# Fitting a helical minibinder to a MIP18 family-like protein

How do you cover a hydrophobic patch when charged side chains and exposed backbone lie right beside it? That was the problem posed by this site on the MIP18 family-like domain-containing protein of *Euplotes crassus*. Leucines and valines offered surface to bury, while nearby loops carried glutamate, lysine and histidine, which pay a price for leaving water unless they find new partners.

The effects on binding described here, like the structures behind them, were computed rather than measured.

Target sequence: MEEPRTEKEKCLKMTKEEKLLRDQIYDIIATIKDPEKPYTLEELDVVQEDLITVRKDDDLGYIHVMIKWIPTVPHCHLALTIALCMRAKIEQELAIPNLKIDIIVEKDKHQLKKEIDKQVNDKERYSAALEKEEVMAVIEELIDDDY

Starting binder, 73 residues in three helices: NHHASPGEQRMIAAHEAMIARYHLRALGADTPEERERRTEEAIDEIEATGDVGSERMLRILRAELVLIKIAQQ

Backbone model:
């Protein structure tokens, strides 16, 4: 059987358990505040449930989450900050061992897609970014649902 | 149920205008060095104006500047 080719096809093939985790992940990131506009990522359609896929490998004991997302404009210089917020919030709220997160800007939706995807998905680069006090302070503000 | 007061609406509009000016100045800048320079200039302009509500945008832009510098290492 061929692997699904689109995020929508991948969502249609997910188990009920995987869909429940996908919905939980969507709820976590949906309320993140945009750094530029006074709206959440859900309100701006930056994140969408059908662009998130979850795969559980019960034999290997890992879970892979793929989040595709769409910046509001293709030249947004703060897109990396949004990507970092998504990863940081998921990691803080889900205590799941062996969770692999990939956060990918949709094709042709941002001028710096390659650099953003590299920075948020490479564990060493991600960790180095979050070690910076200025960066972490902004992330904490944007991901705090009470703020 | 929150409705922004007239004062809050002016602050939101000023914040969005600063962001738009920042992004328009960055249009077509592809090099990390150019993005760094434009971000520094945006920070300097916002600091010079002293507009109410600019401190949040300054924190965001300073973090962005750090991220640009890290990406070059």
């Amino acid at each position: 059987m061929e692997e699904p080719r689109t995020e929508k096809e991948k969502c249609l093939k997910m188990t009920k358990e995987e869909k429940l985790l996908r919905d939980q992940i969507y709820d976590i990131i949906a309320t993140i505040k945009d750094p530029e506009k006074p709206y959440t990522l859900e309100e701006l359609d930056v994140v969408q449930e059908d662009l998130i896929t979850v795969r559980k490998d019960d034999d290997l004991g890992y879970i892979h989450v793929m989040i595709k997302w769409i910046p509001t404009v293709p030249h947004c210089h703060l897109a990396l900050t949004i990507a970092l917020c998504m990863r940081a919030k998921i990691e803080q709220e889900l205590a799941i061992p062996n969770l692999k997160i990939d956060i990918i800007v949709e094709k042709d939706k941002h001028q710096l897609k390659k650099e953003i995807d590299k920075q948020v998905n490479d564990k060493e680069r991600y960790s180095a970014a979050l070690e910076k006090e200025e960066v972490m302070a902004v992330i904490e503000e944007l991901i705090d649902d009470d703020y | 149920n929150h409705h922004a007061s007239p004062g809050e609406q002016r602050m939101i509009a000023a914040h969005e205008a600063m962001i738009a000016r920042y992004h328009l100045r960055a249009l077509g800048a592809d090099t990390p060095e150019e993005r760094e320079r434009r971000t520094e200039e945006a920070i300097d302009e916002i600091e010079a104006t002293g507009d109410v509500g600019s401190e949040r945008m300054l924190r965001i832009l300073r973090a962005e500047l750090v991220l640009i510098k890290i990406a070059q290492q």

Each variant was made from the best design up to that point, called the reference, and compared with it. All mutations were in the binder, and target residues are marked as such.

## Arg35 to Tyr

Arg35, in helix 2, rested against target Leu112. Replacing it with tyrosine was predicted to be neutral, so the reference stayed. The ring kept that contact, touched target His77 and hydrogen-bonded to its backbone, but these additions brought no clear advantage.

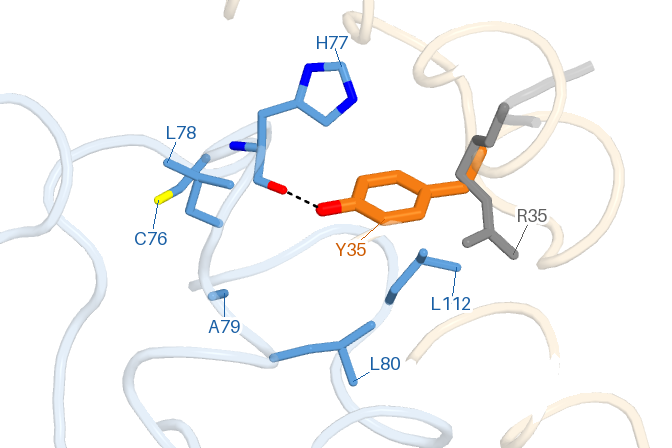
Arg35 to Tyr near target His77 and Leu112, with the old side chain gray, the new one orange and target residues blue. Each close-up shows one of several predicted models, with close polar atoms joined by dashes; the text goes by what most predictions agree on, which may be fewer bonds.

## Glu16 to Gln

Glu16, in helix 1, only grazed target Glu36. The mutation to glutamine was expected to enhance affinity, and this variant became the reference. Gln16 made no lasting contact itself, but binder Ala17 and Arg21 now reached target Glu36, the latter through a salt bridge, and binder Leu24 met target His77. Removing a negative charge near another probably relieved repulsion.

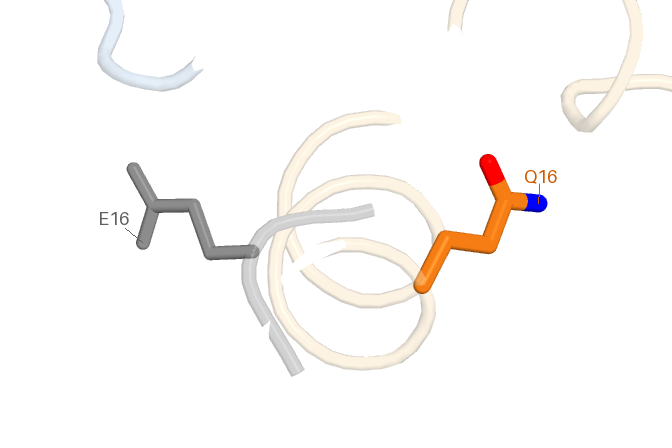
Glu16 to Gln, with the old binder laid onto the new pose and no target residue close enough to draw.

## Ala26 to Tyr, Glu64 to Thr and Ala71 to Asp

Glu64, in helix 3, lay against target Leu78 and hydrogen-bonded to target Thr81. Ala26 brushed target Gln111, and Ala71 sat on target Gln119. With all three replaced, the modelled interface deteriorated, and the variant was dropped.

Thr64 touched target His77 instead of the former partners, while Tyr26 and Asp71 made only glancing contacts. Threonine may have been too short to preserve the hydrogen bond, though its effect was not isolated.

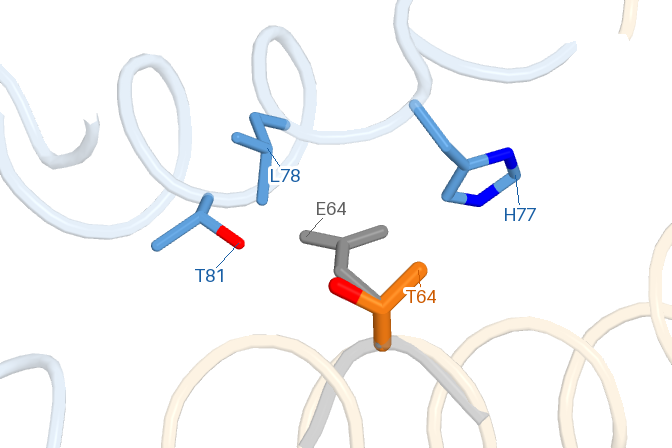
Glu64 to Thr beside target His77, Leu78 and Thr81.

## Arg21 to Glu, Leu24 to Ser and Arg35 to Asp

Arg21 formed a salt bridge with target Glu36, and Leu24 leaned on target His77. Arg35 touched target Leu112 and by now also paired with target Glu115. The combination was predicted to be strongly deleterious and was not kept.

The binder shifted, Glu21 and Ser24 had no stable partners, and Asp35 retained only target Leu112. Putting acids where arginines had faced target glutamates was a likely cause, perhaps compounded by the lost leucine packing.

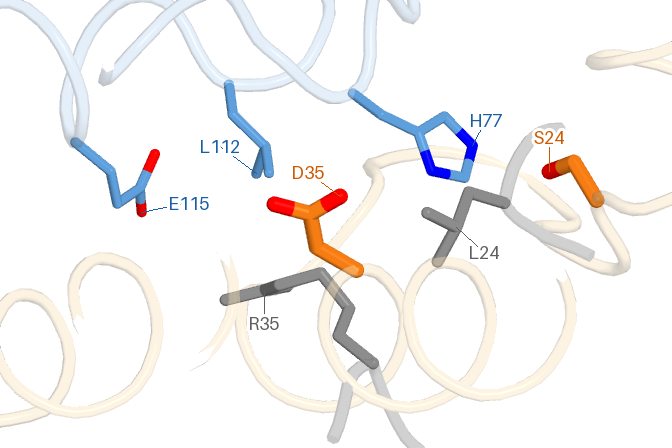
Arg35 to Asp and Leu24 to Ser, with target His77, Leu112 and Glu115.

## Ala17 to Tyr, Leu24 to His and Gly28 to Leu

Along helix 1, Ala17 contacted target Glu36, Leu24 contacted target His77, and the Gly28 backbone hydrogen-bonded to target Gln111. These mutations were expected to reduce affinity sharply, leaving the reference unchanged.

None of the new residues held on to the target, and the salt bridge from binder Arg21 disappeared. Large side chains in place of alanine and glycine may have disturbed how the helix sat.

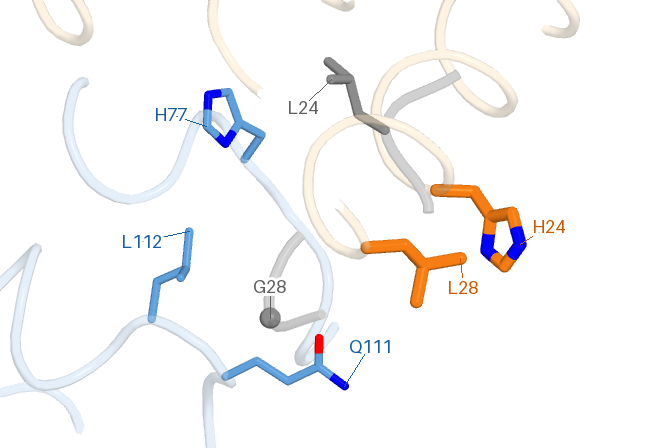
Leu24 to His and Gly28 to Leu, with target His77, Gln111 and Leu112.

## Ile19 to Val, His23 to Asn and Leu27 to Ser

Ile19 and His23 had no consistent partners in the reference, whereas Leu27 lay across target His75, His77 and Leu112. With smaller residues at these helix 1 positions, the modelled interface improved, and all three were carried forward.

The pose changed. Val19 settled against target Glu36 and Leu78, Asn23 hydrogen-bonded to the backbone of target His77, and Ser27 skimmed that histidine. Binder Ile12 and His15 engaged the target loop from Pro35 to Pro38, while binder Ala17, Arg21 and Leu24 lost contacts. Less bulk plausibly let the helix reseat, with the credit belonging to the set.

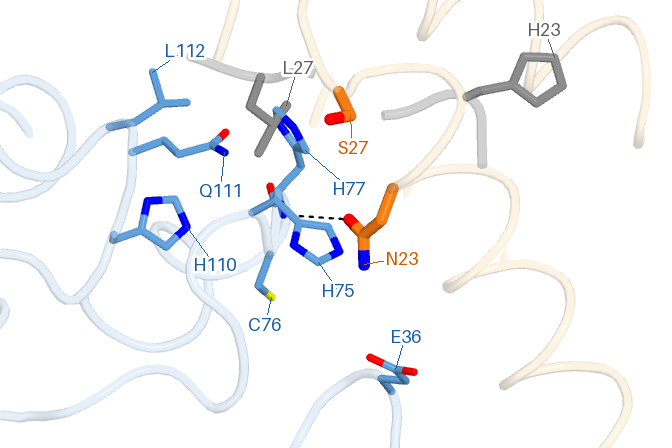
Leu27 to Ser and His23 to Asn, near target Glu36, His75, His77 and Leu112.

## Leu67 to Glu

Leu67, in helix 3, nestled among target Leu80, Leu84 and Val135. Glutamate here was predicted to be very harmful, and leucine stayed. Glu67 kept those neighbours and even added hydrogen bonds to target Thr81. These probably could not repay the cost of stripping water from a carboxylate in such nonpolar surroundings.

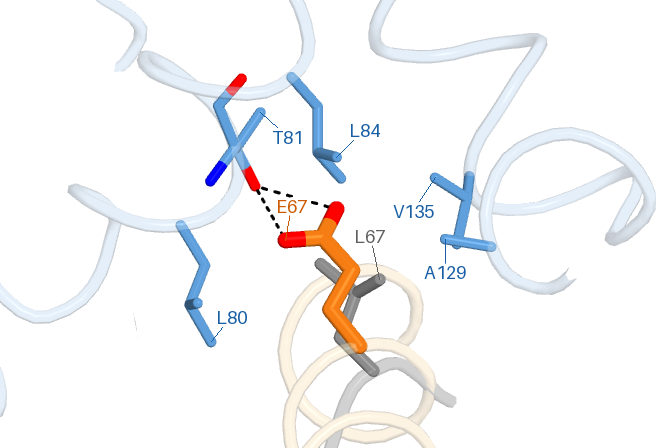
Leu67 to Glu among target Leu80, Thr81, Leu84 and Val135.

## Glu33 to Gln and Val66 to Ala

Glu33, in helix 2, had no regular contact with the target, while Val66, in helix 3, touched target Lys132, Glu134 and Val135. The pair was predicted to be beneficial and entered the reference.

Gln33 also lacked a partner, and Ala66 kept target Lys132 and Glu134. Next door, binder Leu67 gained contact with target Ala129 and a hydrogen bond from its own backbone to target Gln119. Alanine may have allowed a closer fit, and it favors helices more than valine does, but the charge removed at position 33 could also have mattered.

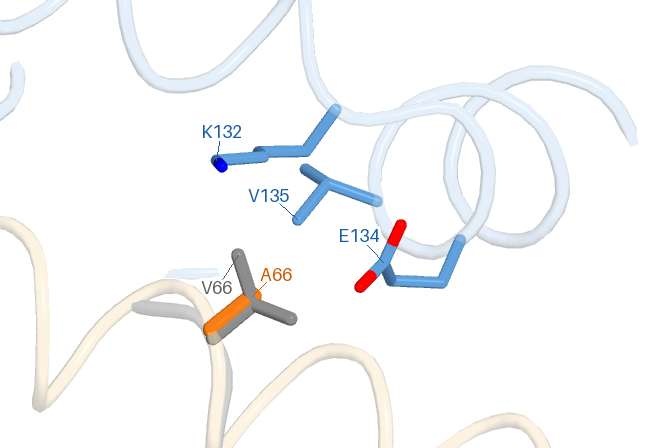
Val66 to Ala beside target Lys132, Glu134 and Val135.

## Pro32 to Val and Leu67 to Phe

Pro32 just reached target Glu115, and Leu67 filled the space between target Leu80, Leu84, Ala129 and Val135. The modelled interface deteriorated markedly, so neither mutation was retained.

Val32 rested on target Glu115. Phe67 extended to target Val120 but lost target Val135, and several helix 1 contacts with target Glu36 and Leu78 vanished. The ring may have been too bulky for this spot, although replacing the proline could have contributed.

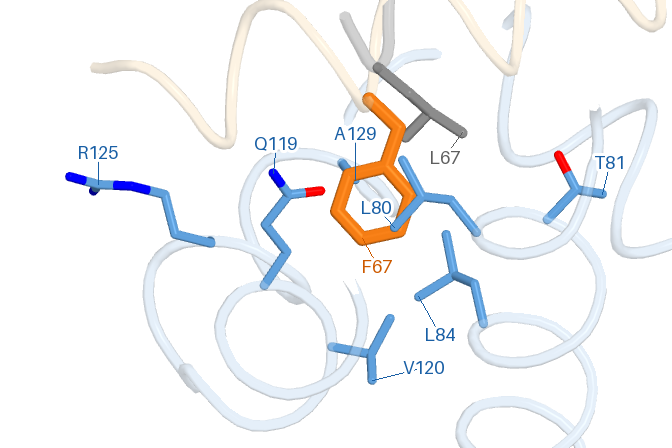
Leu67 to Phe among target Leu80, Leu84, Gln119, Val120 and Ala129.

## Asn23 to Ser

Asn23 hydrogen-bonded to the backbone of target His77. Serine alone was expected to reduce affinity greatly and was rejected. It hardly reached the histidine, and binder Gln16 lost the contacts it had by then acquired with target Glu36 and Lys37. Serine was probably too short to make a bond that helped position the helix.

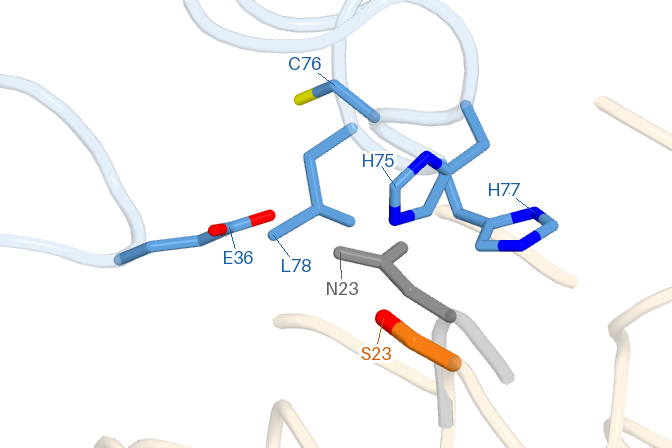
Asn23 to Ser beside target Glu36 and the loop from His75 to Leu78.

## Val19 to Ile

Val19 fitted against target Glu36 and Leu78. Restoring the original isoleucine was predicted to be highly deleterious, so valine remained. Ile19 kept both partners, but binder His15 and Gln16 lost their packing against target Glu36. One extra methylene group apparently sufficed to wedge that stretch of helix away from the loop.

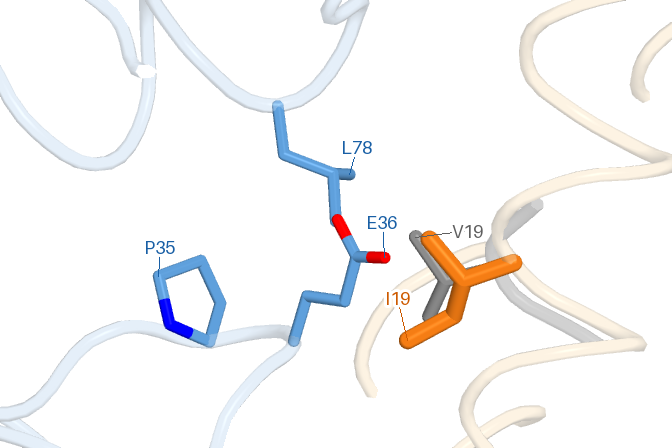
Val19 to Ile next to target Pro35, Glu36 and Leu78.

## Asn23 to Gln, Ser27 to Leu and Arg62 to Phe

Asn23 and the Ser27 backbone both hydrogen-bonded to target His77 in the reference, while Arg62 lightly touched target Glu134. The modelled interface deteriorated severely with these mutations, and the reference stood.

Gln23 lay against the histidine, Leu27 met target His75 and Leu112, and Phe62 stayed marginal. Both hydrogen bonds were gone, suggesting that packing was a poor substitute for polar pairing at this loop.

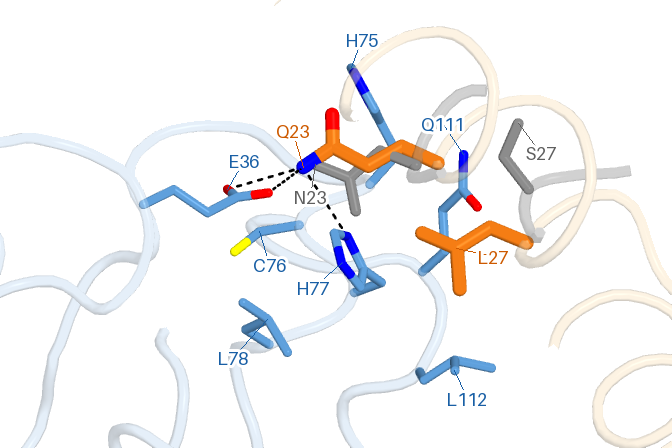
Asn23 to Gln and Ser27 to Leu, with target His75, His77 and Leu112.

## Ser27 to Ile and Ala71 to Ser

Ser27 bonded through its backbone to target His77, and Ala71 made faint contact with target Gln119 and Arg125. This pair was predicted to be harmful and was discarded.

Ile27 leaned on target His75 without the hydrogen bond, Ser71 grazed target Gln119, and binder Leu67 lost its bond to that glutamine. Bulk at position 27 was again a suspect, though either mutation could have been responsible.

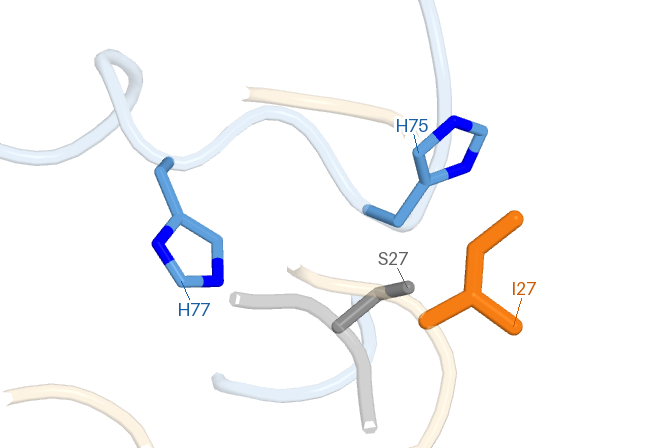
Ser27 to Ile beside target His75 and His77.

## Arg35 to Met

Arg35 combined packing against target Leu112 with a salt bridge to target Glu115. Methionine was expected to reduce affinity, so arginine was kept. Met35 touched target Leu112 and His77 but could not pair with the glutamate, and helix 1 contacts rearranged.

The lost salt bridge was a plausible cause. Tyrosine had been predicted to be harmless here, but in a design that lacked this bridge, and it had supplied a hydrogen bond of its own.

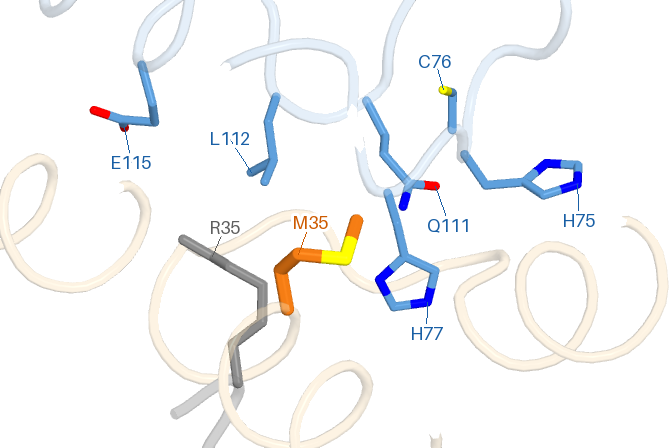
Arg35 to Met near target His77, Leu112 and Glu115.

## Ser27 to Met, Ile60 to Val and Ala66 to Gly

Ser27 held its backbone bond to target His77, Ile60 spanned target Leu78 and Val138, and Ala66 met target Lys132 and Glu134. The set was predicted to be strongly deleterious and went no further.

Met27 traded the bond for contact with target His75, Val60 no longer reached target Val138, and Gly66 scarcely touched its partners. Thinner packing and glycine's tendency to loosen helices may both have added to the loss at the loop.

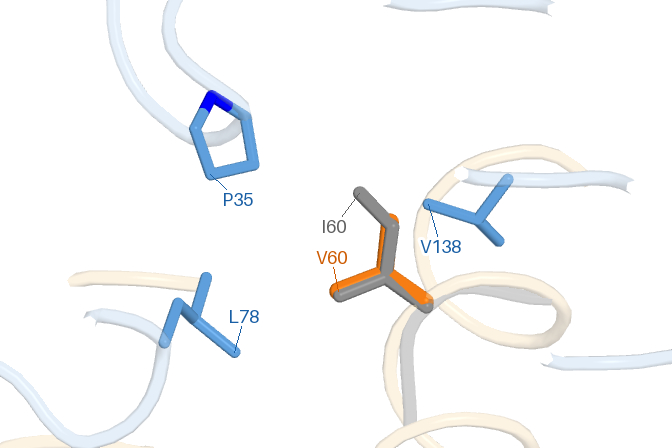
Ile60 to Val with target Pro35, Leu78 and Val138.

## Arg56 to Met and Ile70 to His

Arg56 hydrogen-bonded to the backbone of target Pro35 and formed a salt bridge with target Glu141. Farther along helix 3, Ile70 covered target Ala128, Ala129 and Lys132. Mutating both was expected to reduce affinity substantially, and the reference was retained.

Met56 merely touched target Glu141, whereas His70 kept the old neighbours and added a hydrogen bond to the backbone of target Arg125. Losing the arginine's polar links seemed the likelier cause, but the mutations were not tested separately.

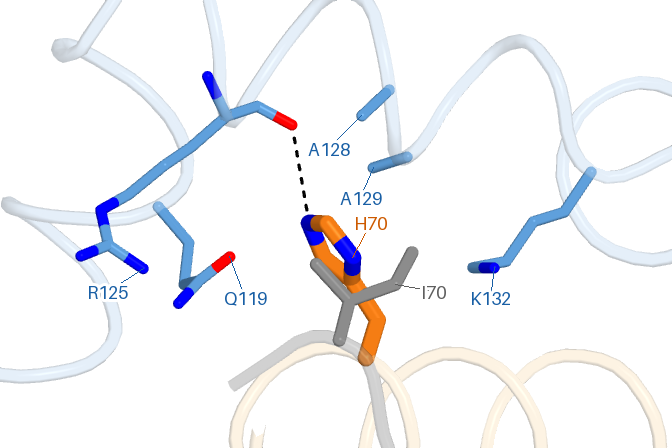
Ile70 to His beside target Arg125, Ala128, Ala129 and Lys132.

## The resulting design

The best design came from the Glu33 to Gln and Val66 to Ala variant, which also carried Glu16 to Gln, Ile19 to Val, His23 to Asn and Leu27 to Ser. Its interface was predicted with confidence and was modelled as much better than the starting one.

Final sequence: NHHASPGEQRMIAAHQAMVARYNLRASGADTPQERERRTEEAIDEIEATGDVGSERMLRILRAELALIKIAQQ

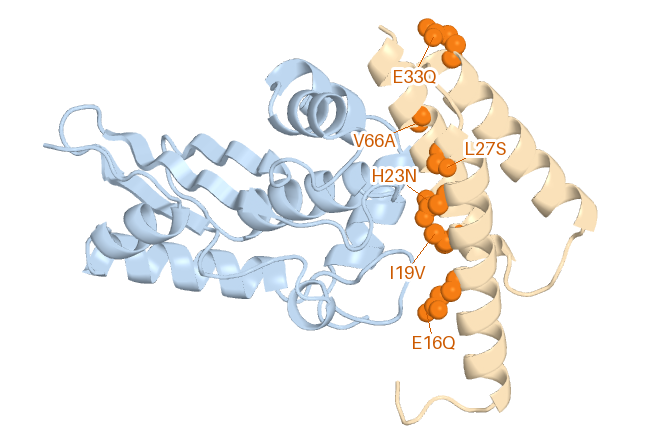
The whole final complex, with the target pale blue, the binder pale orange and side chains that differ from the start as orange spheres.

## What this target wants from a binder

The predictions favor an aliphatic face on helix 3, with binder Ile60, Ala63, Leu67 and Ile70 covering target Leu78, Leu80, Leu84, Ala129, Val135 and Val138. They argue strongly against an acid at binder position 67 and, less certainly, against an aromatic ring there. Alanine appeared to suit position 66, although it was only tested in combination.

Against the target loops, they favor compact, closely sized residues on helix 1: valine rather than isoleucine at 19, asparagine rather than serine at 23 to reach the backbone of target His77, and glutamine rather than glutamate at 16, near target Glu36. Serine was preferred over large hydrophobic residues at 27, again only on evidence from combined mutations.

Around the edge, the models favor arginines facing target acids, with binder Arg35 at target Glu115, and binder Arg56 and the untested Arg59 at target Glu141. They warn against giving up these pairings, or adding bulk beside the loops, merely to gain a new contact.